The surface our binder covered was a patch of beta strands and neighbouring loops on its target, a ricin B lectin domain-containing protein. Every structure and binding outcome here was computed, and none was measured.

The target sequence: MATGFCLDSNAAKAAYTHDCNGGNYQKWNVSSGGGVVLRNVATGFCLDSNAAKAAYTHSCNGGNYQKWTVLRRGGDVGFKNVATGFCLDSNAAKQLYTHDCNGGNYQWWR

The starting design, a 77-residue minibinder: SRRREIEREAEEFMRAMPPREARRARRAWRDMKAAAAGGGSSGASVSRRRGRYTVTSSHSPAEDYLAVLLLEMLEAD

Backbone model:
């Protein structure tokens, strides 16, 4: 992760990045089945996206907007949304969203 | 074998990481495999529900990728 932050969420279902704190809001259960599903340990909601490129969490529904193809580049990992084809992205302001997969440092996580 | 291919993929991924990150990833990989075998690892958990495996990652995308590899290995066995 270019910023050194961790994926985070809250009870209001927002998704963003935050200083890594080891808490359950920053822990994700990974399951497979046509891609991977990332379910937040603290809230039980799944990482989700839409055609408008937003990133957030939502009740887990098994749909392709909640499924991610894991991409590998050396020791870095990327996440491409199965439904939209956009990649999980972030910035120095701790915002989380998706964007055209461009190989930029903010789309690769470690 | 499929298992051997997956072990090679995991090793290549971890070898490409900076040393400190690689050490954490190797520990996580070991803990995930031990949890899947029923060996009682404190660092990871693996559960099965309706034929689907779930792995609890700790805190990093690298561990999410390793969890994906573990899930593929369990389904191949």
């Amino acid at each position: 992760m270019a910023t050194g932050f961790c994926l985070d969420s809250n009870a209001a279902k927002a998704a963003y990045t935050h200083d890594c704190n080891g808490g359950n809001y920053q822990k994700w259960n990974v399951s497979s089945g046509g891609g991977v599903v990332l379910r937040n340990v603290a809230t039980g909601f799944c990482l989700d996206s839409n055609a408008a490129k937003a990133a957030y969490t939502h009740s887990c529904n098994g749909g392709n907007y909640q499924k991610w193809t894991v991409l590998r580049r050396g020791g870095d990992v990327g996440f491409k949304n199965v439904a939209t084809g956009f990649c999980l992205d972030s910035n120095a302001a701790k915002q989380l969203y998706t964007h055209d997969c461009n190989g930029g440092n903010y789309q690769w996580w470690r | 074998s499929r298992r051997r291919e997956i072990e090679r993929e995991a090793e290549e991924f971890m070898r490409a990481m900076p040393p400190r990150e690689a050490r954490r990833a190797r520990r996580a990989w070991r803990d995930m495999k031990a949890a899947a075998a029923g060996g009682g690892s404190s660092g990871a958990s693996v559960s099965r529900r309706r034929g689907r495996y779930t792995v609890t990652s700790s805190h990093s995308p690298a561990e999410d990728y390793l969890a994906v590899l573990l899930l593929e290995m369990l389904e191949a066995d």

A script chose the substitutions. Each variant was built on the incumbent, the best design so far, and replaced it only by doing better. Substituted residues are always the binder's, and their contact partners the target's.

## Variant 1: S57V

We began with S57V, in the binder's second strand. The starting design had no reliable pose, so Ser57 had no assignable contacts. The variant was predicted to roughly match the incumbent. Valine generally suits strands, but the placement remained uncertain.

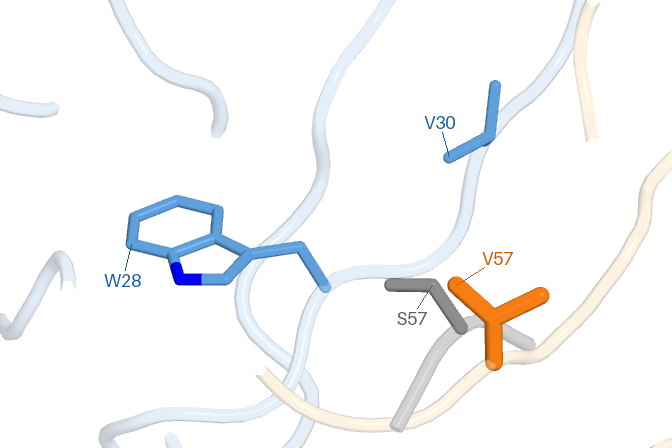
S57V near target Trp28 and Val30, with the old side chain gray, the new one orange and target residues blue. Here and below, any dashes link polar atoms that lie close in one sampled model; the text counts only contacts that most of the models share.

## Variant 2: R52E + S58L

Next came R52E + S58L, at a strand arginine and a loop serine, neither with known partners. Computed affinity was essentially unchanged. Reversing a charge and adding a hydrophobic group still left the binder without a settled position.

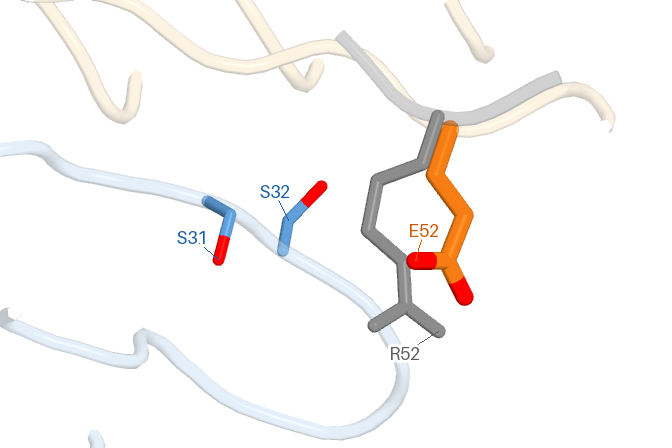
R52E beside target Ser31 and Ser32.

## Variant 3: M17N + P61I

M17N + P61I replaced a loop methionine and a proline in the third helix, both without dependable contacts. Predicted recognition of the target was poorer. With neither design convincingly docked, contacts offered no explanation.

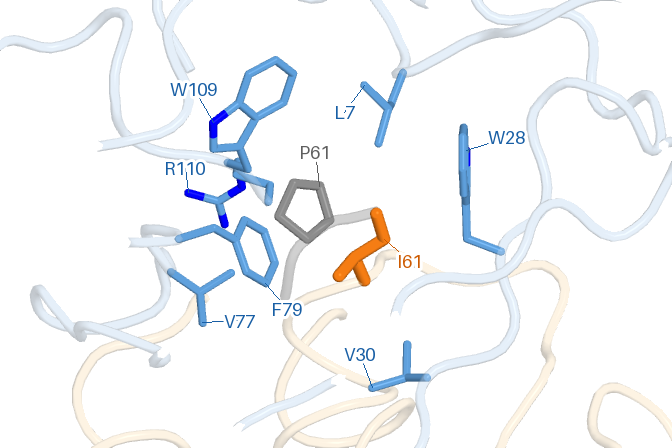
P61I among target residues including Trp28, Phe79 and Trp109.

## Variant 4: F13W

F13W enlarged an aromatic residue in the first helix, whose partners were unknown. Modelled binding decreased. The pose stayed unresolved, so we could only guess that the larger ring fitted less well.

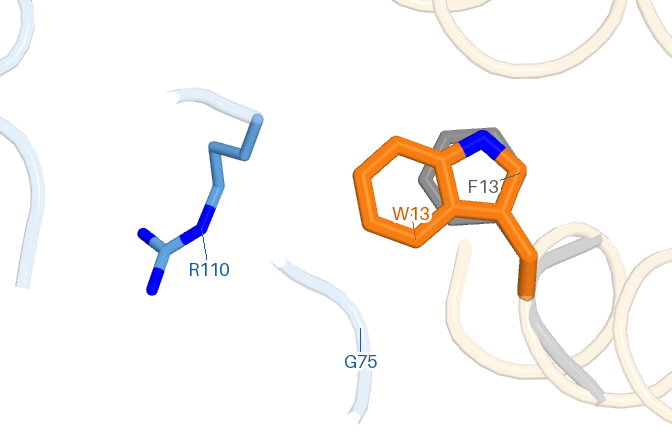
F13W near target Gly75 and Arg110, with the old binder laid onto the new pose.

## Variant 5: S58Y

S58Y returned to loop residue Ser58, which had no established contacts. The predicted effect on binding was negligible. Tyr58 did rest against target Lys27, Asn29 and Val41, so acquiring contacts did not guarantee an advantage.

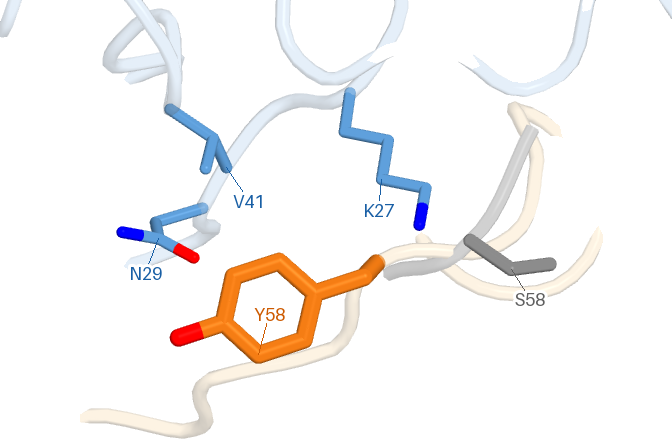
S58Y with target Lys27, Asn29 and Val41.

## Variant 6: E21D + D64L

E21D + D64L changed acidic residues in the second and third helices, neither yet reliably placed. The pair was predicted to enhance affinity and became the incumbent. Asp21 brushed target Arg110, while Leu64 lay against Phe79. Burying a carboxylate beside an aromatic ring is costly, so leucine plausibly helped, though neither substitution was tested alone.

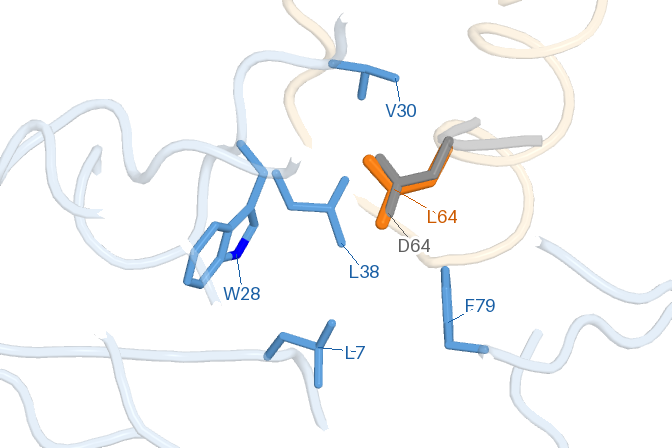
D64L among target Leu7, Trp28, Val30, Leu38 and Phe79.

## Variant 7: F13R + S57L

In F13R + S57L, the outgoing Phe13 had nestled against target Arg72, Gly75, Asp76 and Val77, while Ser57 had grazed Lys27 and Trp28. The variant was predicted to underperform the incumbent. The binder no longer docked convincingly. Trading a packed ring for a positive charge near Arg72 was a likely cause, but Leu57 may have contributed.

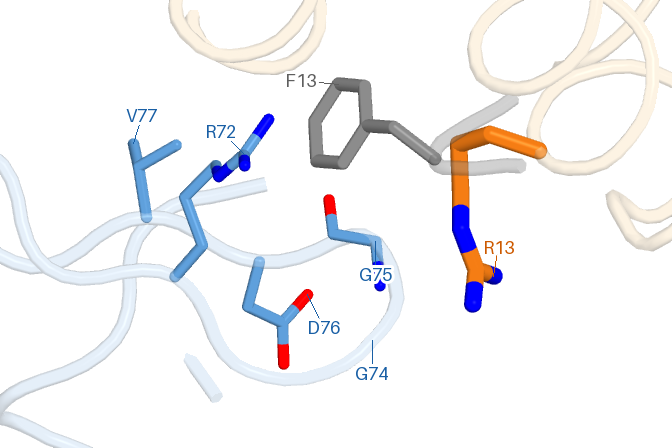
F13R beside target Arg72, Gly74, Gly75, Asp76 and Val77.

## Variant 8: T54W + L64F

T54W + L64F introduced aromatics where strand residue Thr54 had skimmed target Asn29, Val30 and Ser31, and Leu64 had met Phe79. Expected affinity hardly moved. Trp54 pressed more closely on the same partners, and Phe64 reached Trp28, Val30, Leu38 and Phe79, while binder Glu9 lost a backbone hydrogen bond to Arg72. The extra bulk apparently brought no net benefit.

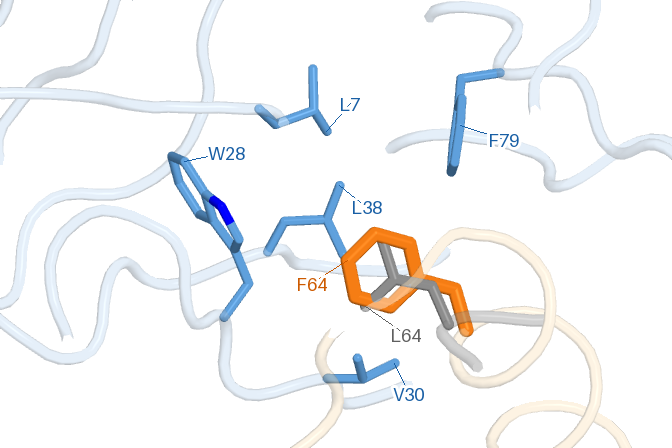
L64F among target Leu7, Trp28, Val30, Leu38 and Phe79.

## Variant 9: H59E + L64V

H59E + L64V altered a loop histidine lightly touching target Cys6 and the leucine against Phe79. Predicted recognition was better, and both substitutions were carried forward. Glu59 made only glancing contacts, including Lys27, while Val64 fitted against Val30, Leu38 and Phe79. The smaller side chain may have let the helix sit closer, although Glu59 could share the credit. The gain came despite lost hydrogen bonds from binder Glu9 to Arg72 and Thr56 to Asn29.

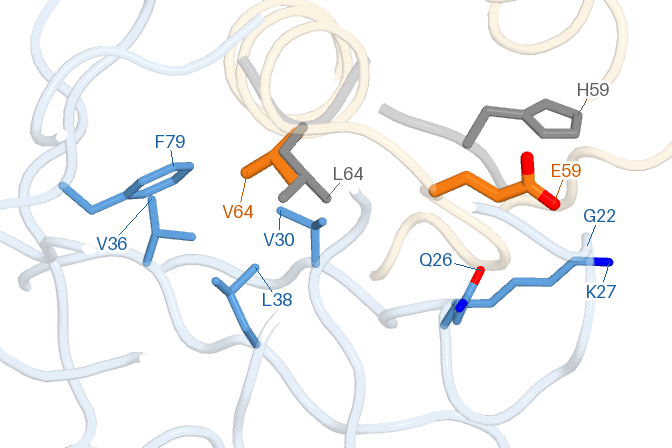
L64V and H59E, with target residues including Lys27, Val30, Leu38 and Phe79.

## Variant 10: S57V

S57V then reappeared, with Ser57 now loosely touching target Lys27, Trp28, Asn29 and Val41. Modelled binding increased greatly, giving a new incumbent. Val57 packed against Trp28 and Val30 and took over the backbone hydrogen bond to Trp28 from binder Ser58. Binder Thr56 regained its bond to Asn29.

Valine's preference for strands, and its hydrophobic surface, probably settled the binder's strand into better register with the target's. The same substitution had done nothing in the starting design, suggesting that it needed the earlier changes in place.

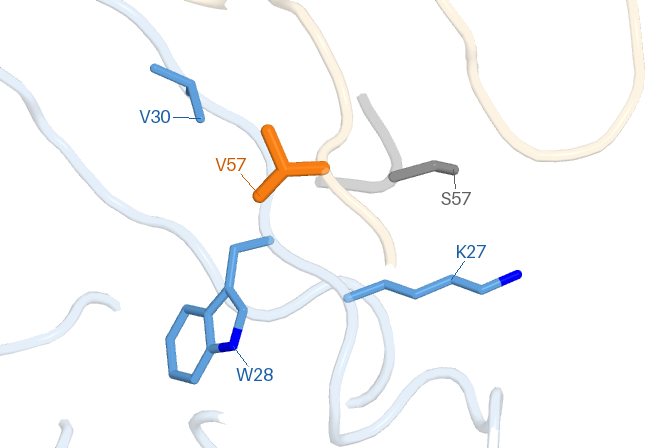
S57V against target Lys27, Trp28 and Val30.

## Variant 11: S41V + S58G + V64L

In S41V + S58G + V64L, loop residue Ser41 had lacked a lasting partner, Ser58 had leaned on target Lys27, and Val64 on Val30, Leu38 and Phe79. The computed effect was strongly unfavorable. Val41 found no partner, Gly58 only grazed the target, and Leu64 missed Val30. Binder Val57 also lost its packing, despite new hydrogen bonds elsewhere to target Ser32. The longer leucine may have displaced the strand, though it was not isolated.

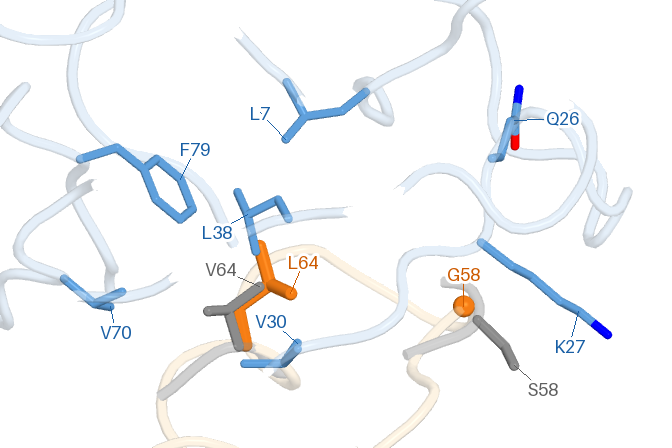
V64L and S58G, with target residues including Lys27, Val30, Leu38 and Phe79.

## Variant 12: E9Q + V55M

E9Q + V55M replaced the helical Glu9, then salt-bridged to target Arg72, and the strand's Val55, bonded backbone to backbone with Val30. The pair was predicted to reduce affinity sharply. Gln9 scarcely reached Arg72, but binder Glu12 picked up the bridge, and Met55 kept the backbone bond. Contacts therefore explained little, although methionine may have supported the strand less well than valine.

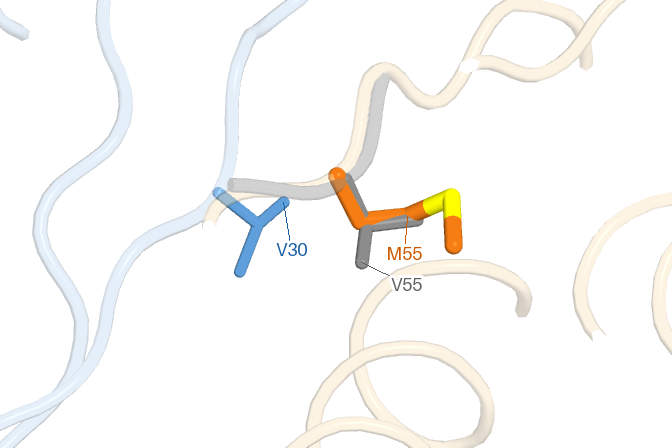
V55M opposite target Val30.

## Variant 13: E59L + A62L + E75K

E59L + A62L + E75K changed Glu59, faintly touching target Cys6, and two third-helix residues: Ala62, against Arg110, and Glu75, brushing Ser32. The variant fell far below the incumbent in the predictions. Leu59 grazed Gln26, Leu62 still met Arg110, and Lys75 hydrogen-bonded to Ser32. However, binder Val57 lost its packing on Trp28 and Val30, perhaps because added bulk shifted the binder.

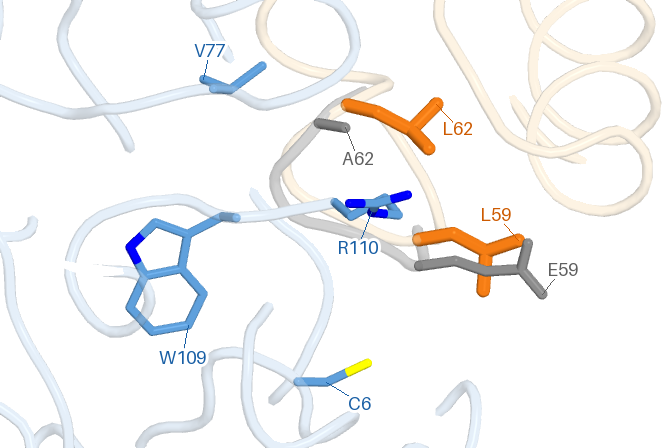
A62L and E59L near target Cys6, Val77, Trp109 and Arg110.

## Variant 14: P18L + S58G + L70M

In P18L + S58G + L70M, loop residues Pro18 and Ser58 had rested on target Arg110 and Lys27 respectively, while the helical Leu70 had no persistent partner. Predicted affinity rose, and this became the incumbent.

Neither Leu18 nor Met70 held a target contact, and Gly58 only skimmed Cys6, Gln26 and Lys27. Binder Glu12 gained a backbone hydrogen bond to Arg72, but Val57 stopped packing on Trp28, so contacts hardly explained the gain. Glycine might have eased the turn after the strand. Its presence here also suggested that it was not solely responsible for variant 11's decline.

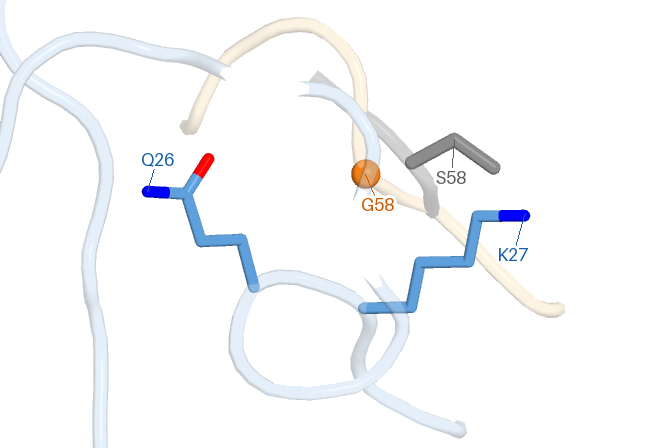
S58G beside target Gln26 and Lys27.

## Variant 15: T54V + S60G

T54V + S60G removed hydroxyls from Thr54, lightly touching target Asn29, Val30 and Ser31, and loop residue Ser60, just reaching Cys6 and Arg110. Modelled recognition was poorer. Val54 packed against Asn29, and Gly60 kept the same faint contacts. Binder Arg49 came close to target Arg39, so repulsion may have contributed, as may a looser loop.

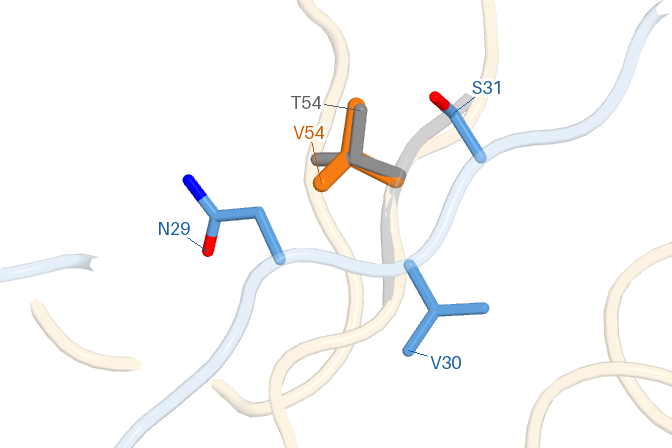
T54V opposite target Asn29, Val30 and Ser31.

## Variant 16: G58E + A67L

G58E + A67L enlarged Gly58, which had grazed target Cys6, Gln26 and Lys27, and the helical Ala67, which had sat against Val30. Computed binding decreased steeply. Glu58 held no contact, and Leu67 stayed on Val30. Binder Pro61 left Phe79, Ala62 left Arg110, and Asp21 lost its salt bridge to Arg110. Leucine may have levered the helix out of place, though losing the glycine could also have mattered.

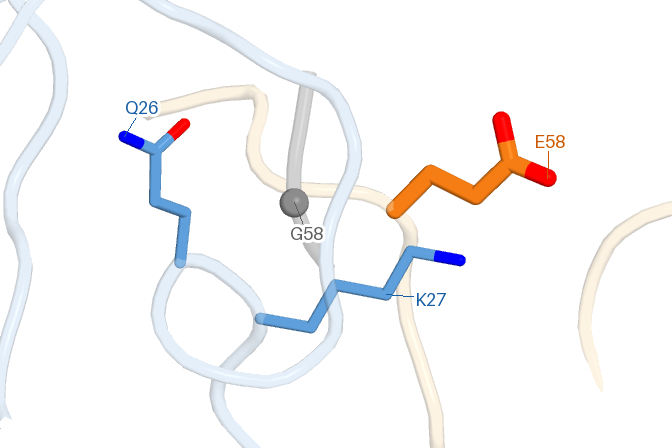
G58E near target Gln26 and Lys27.

## Variant 17: E9Q + E59W + P61V

Before E9Q + E59W + P61V, Glu9 only brushed target Arg72, Glu59 brushed Cys6 and Cys20, and Pro61 nestled against Cys6, Phe79 and Trp109. The predicted effect was highly unfavorable. Gln9 and Trp59 remained marginal, while Val61 lost Cys6. Binder Val64 left Val30, and Asp21's bridge to Arg110 broke. Proline may have shaped the start of the helix, but the substitutions could not be separated.

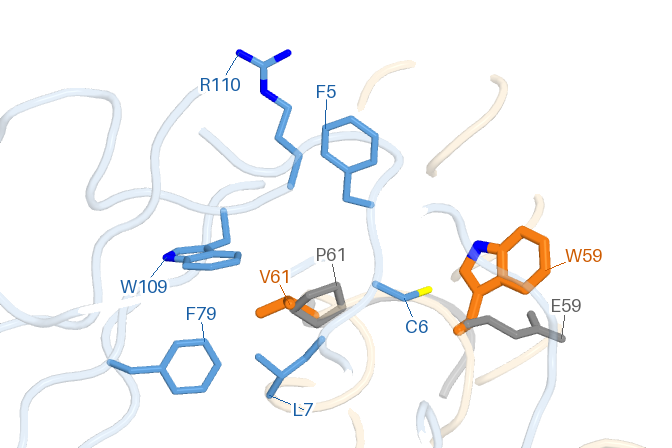
P61V and E59W, with target residues including Cys6, Phe79, Trp109 and Arg110.

## Variant 18: V57F + E59I

V57F + E59I replaced Val57, backbone-bonded to target Trp28 and packed against Val30, and Glu59, at the fringe of Cys6 and Cys20. The predictions classed it as severely affinity-reducing. Ile59 packed against Cys6, Cys20, Gln26 and Lys27, and Phe57 retained Val30, but the backbone bond to Trp28 disappeared. The ring was probably too large for close strand pairing, though Ile59 may have played a part.

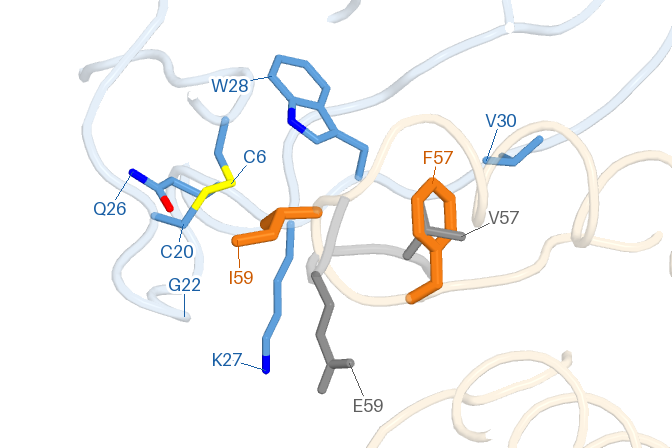
E59I and V57F, with target residues including Cys6, Cys20, Trp28 and Val30.

## Variant 19: L18Y + E59K

L18Y + E59K changed Leu18, which had no regular partner, and Glu59, still grazing target Cys6 and Cys20. The variant was predicted to perform about as well as the incumbent, which stayed. Tyr18 lay against Arg110, and Lys59 kept the same light contacts. Unless the effects cancelled, the charge at position 59 mattered little.

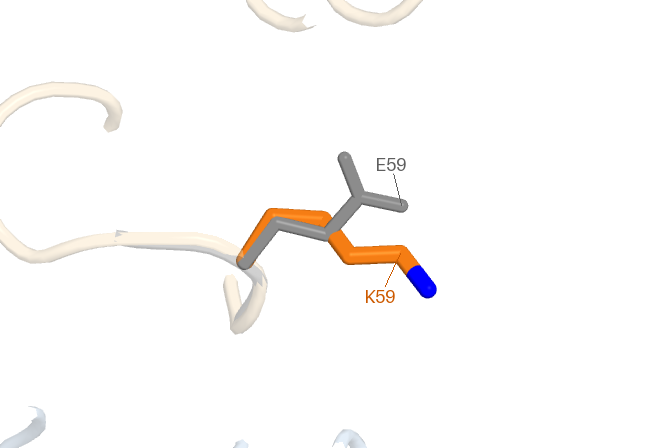
E59K, with no target residue close enough to be drawn.

## The resulting design

The best design was variant 14, carrying P18L + E21D + S57V + S58G + H59E + D64V + L70M. It had a confidently modelled interface and was predicted to bind far better than the start.

Its sequence: SRRREIEREAEEFMRAMLPRDARRARRAWRDMKAAAAGGGSSGASVSRRRGRYTVTVGESPAEVYLAVLMLEMLEAD

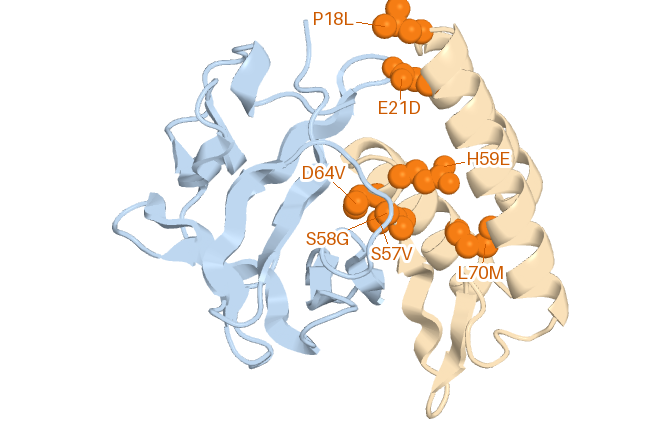
The whole final complex, target pale blue and binder pale orange, with side chains that differ from the start as orange spheres.

So what did this target want? Above all, the predictions favored a paired strand. Binder Val55 and Val57 made backbone hydrogen bonds to target Val30 and Trp28, with Thr56 bonded to Asn29. Valine at 57 was the only gain isolated to a single substitution.

Beside that strand, they favored compact nonpolar side chains on the third helix: Val64 against target Val30, Leu38 and Phe79, Pro61 against Cys6, Phe79 and Trp109, and alanines at 62 and 67 against Arg110 and Val30. Larger residues lay farther out, with binder Phe13 and Tyr65 both on target Arg72 and Val77, and Leu71 on Val30 and Ser31. At the rim, binder Asp21 supplied a negative charge for Arg110, and Glu12 made a backbone hydrogen bond to Arg72.

The predictions argued against extra bulk at binder positions 55, 57, 62 and 67, against hydrophobic residues at 59, and against replacing Phe13 or Pro61, although most of that evidence came from combined substitutions. They favored small side chains that kept the strand paired and the helix close, over larger ones that merely touched more of the target.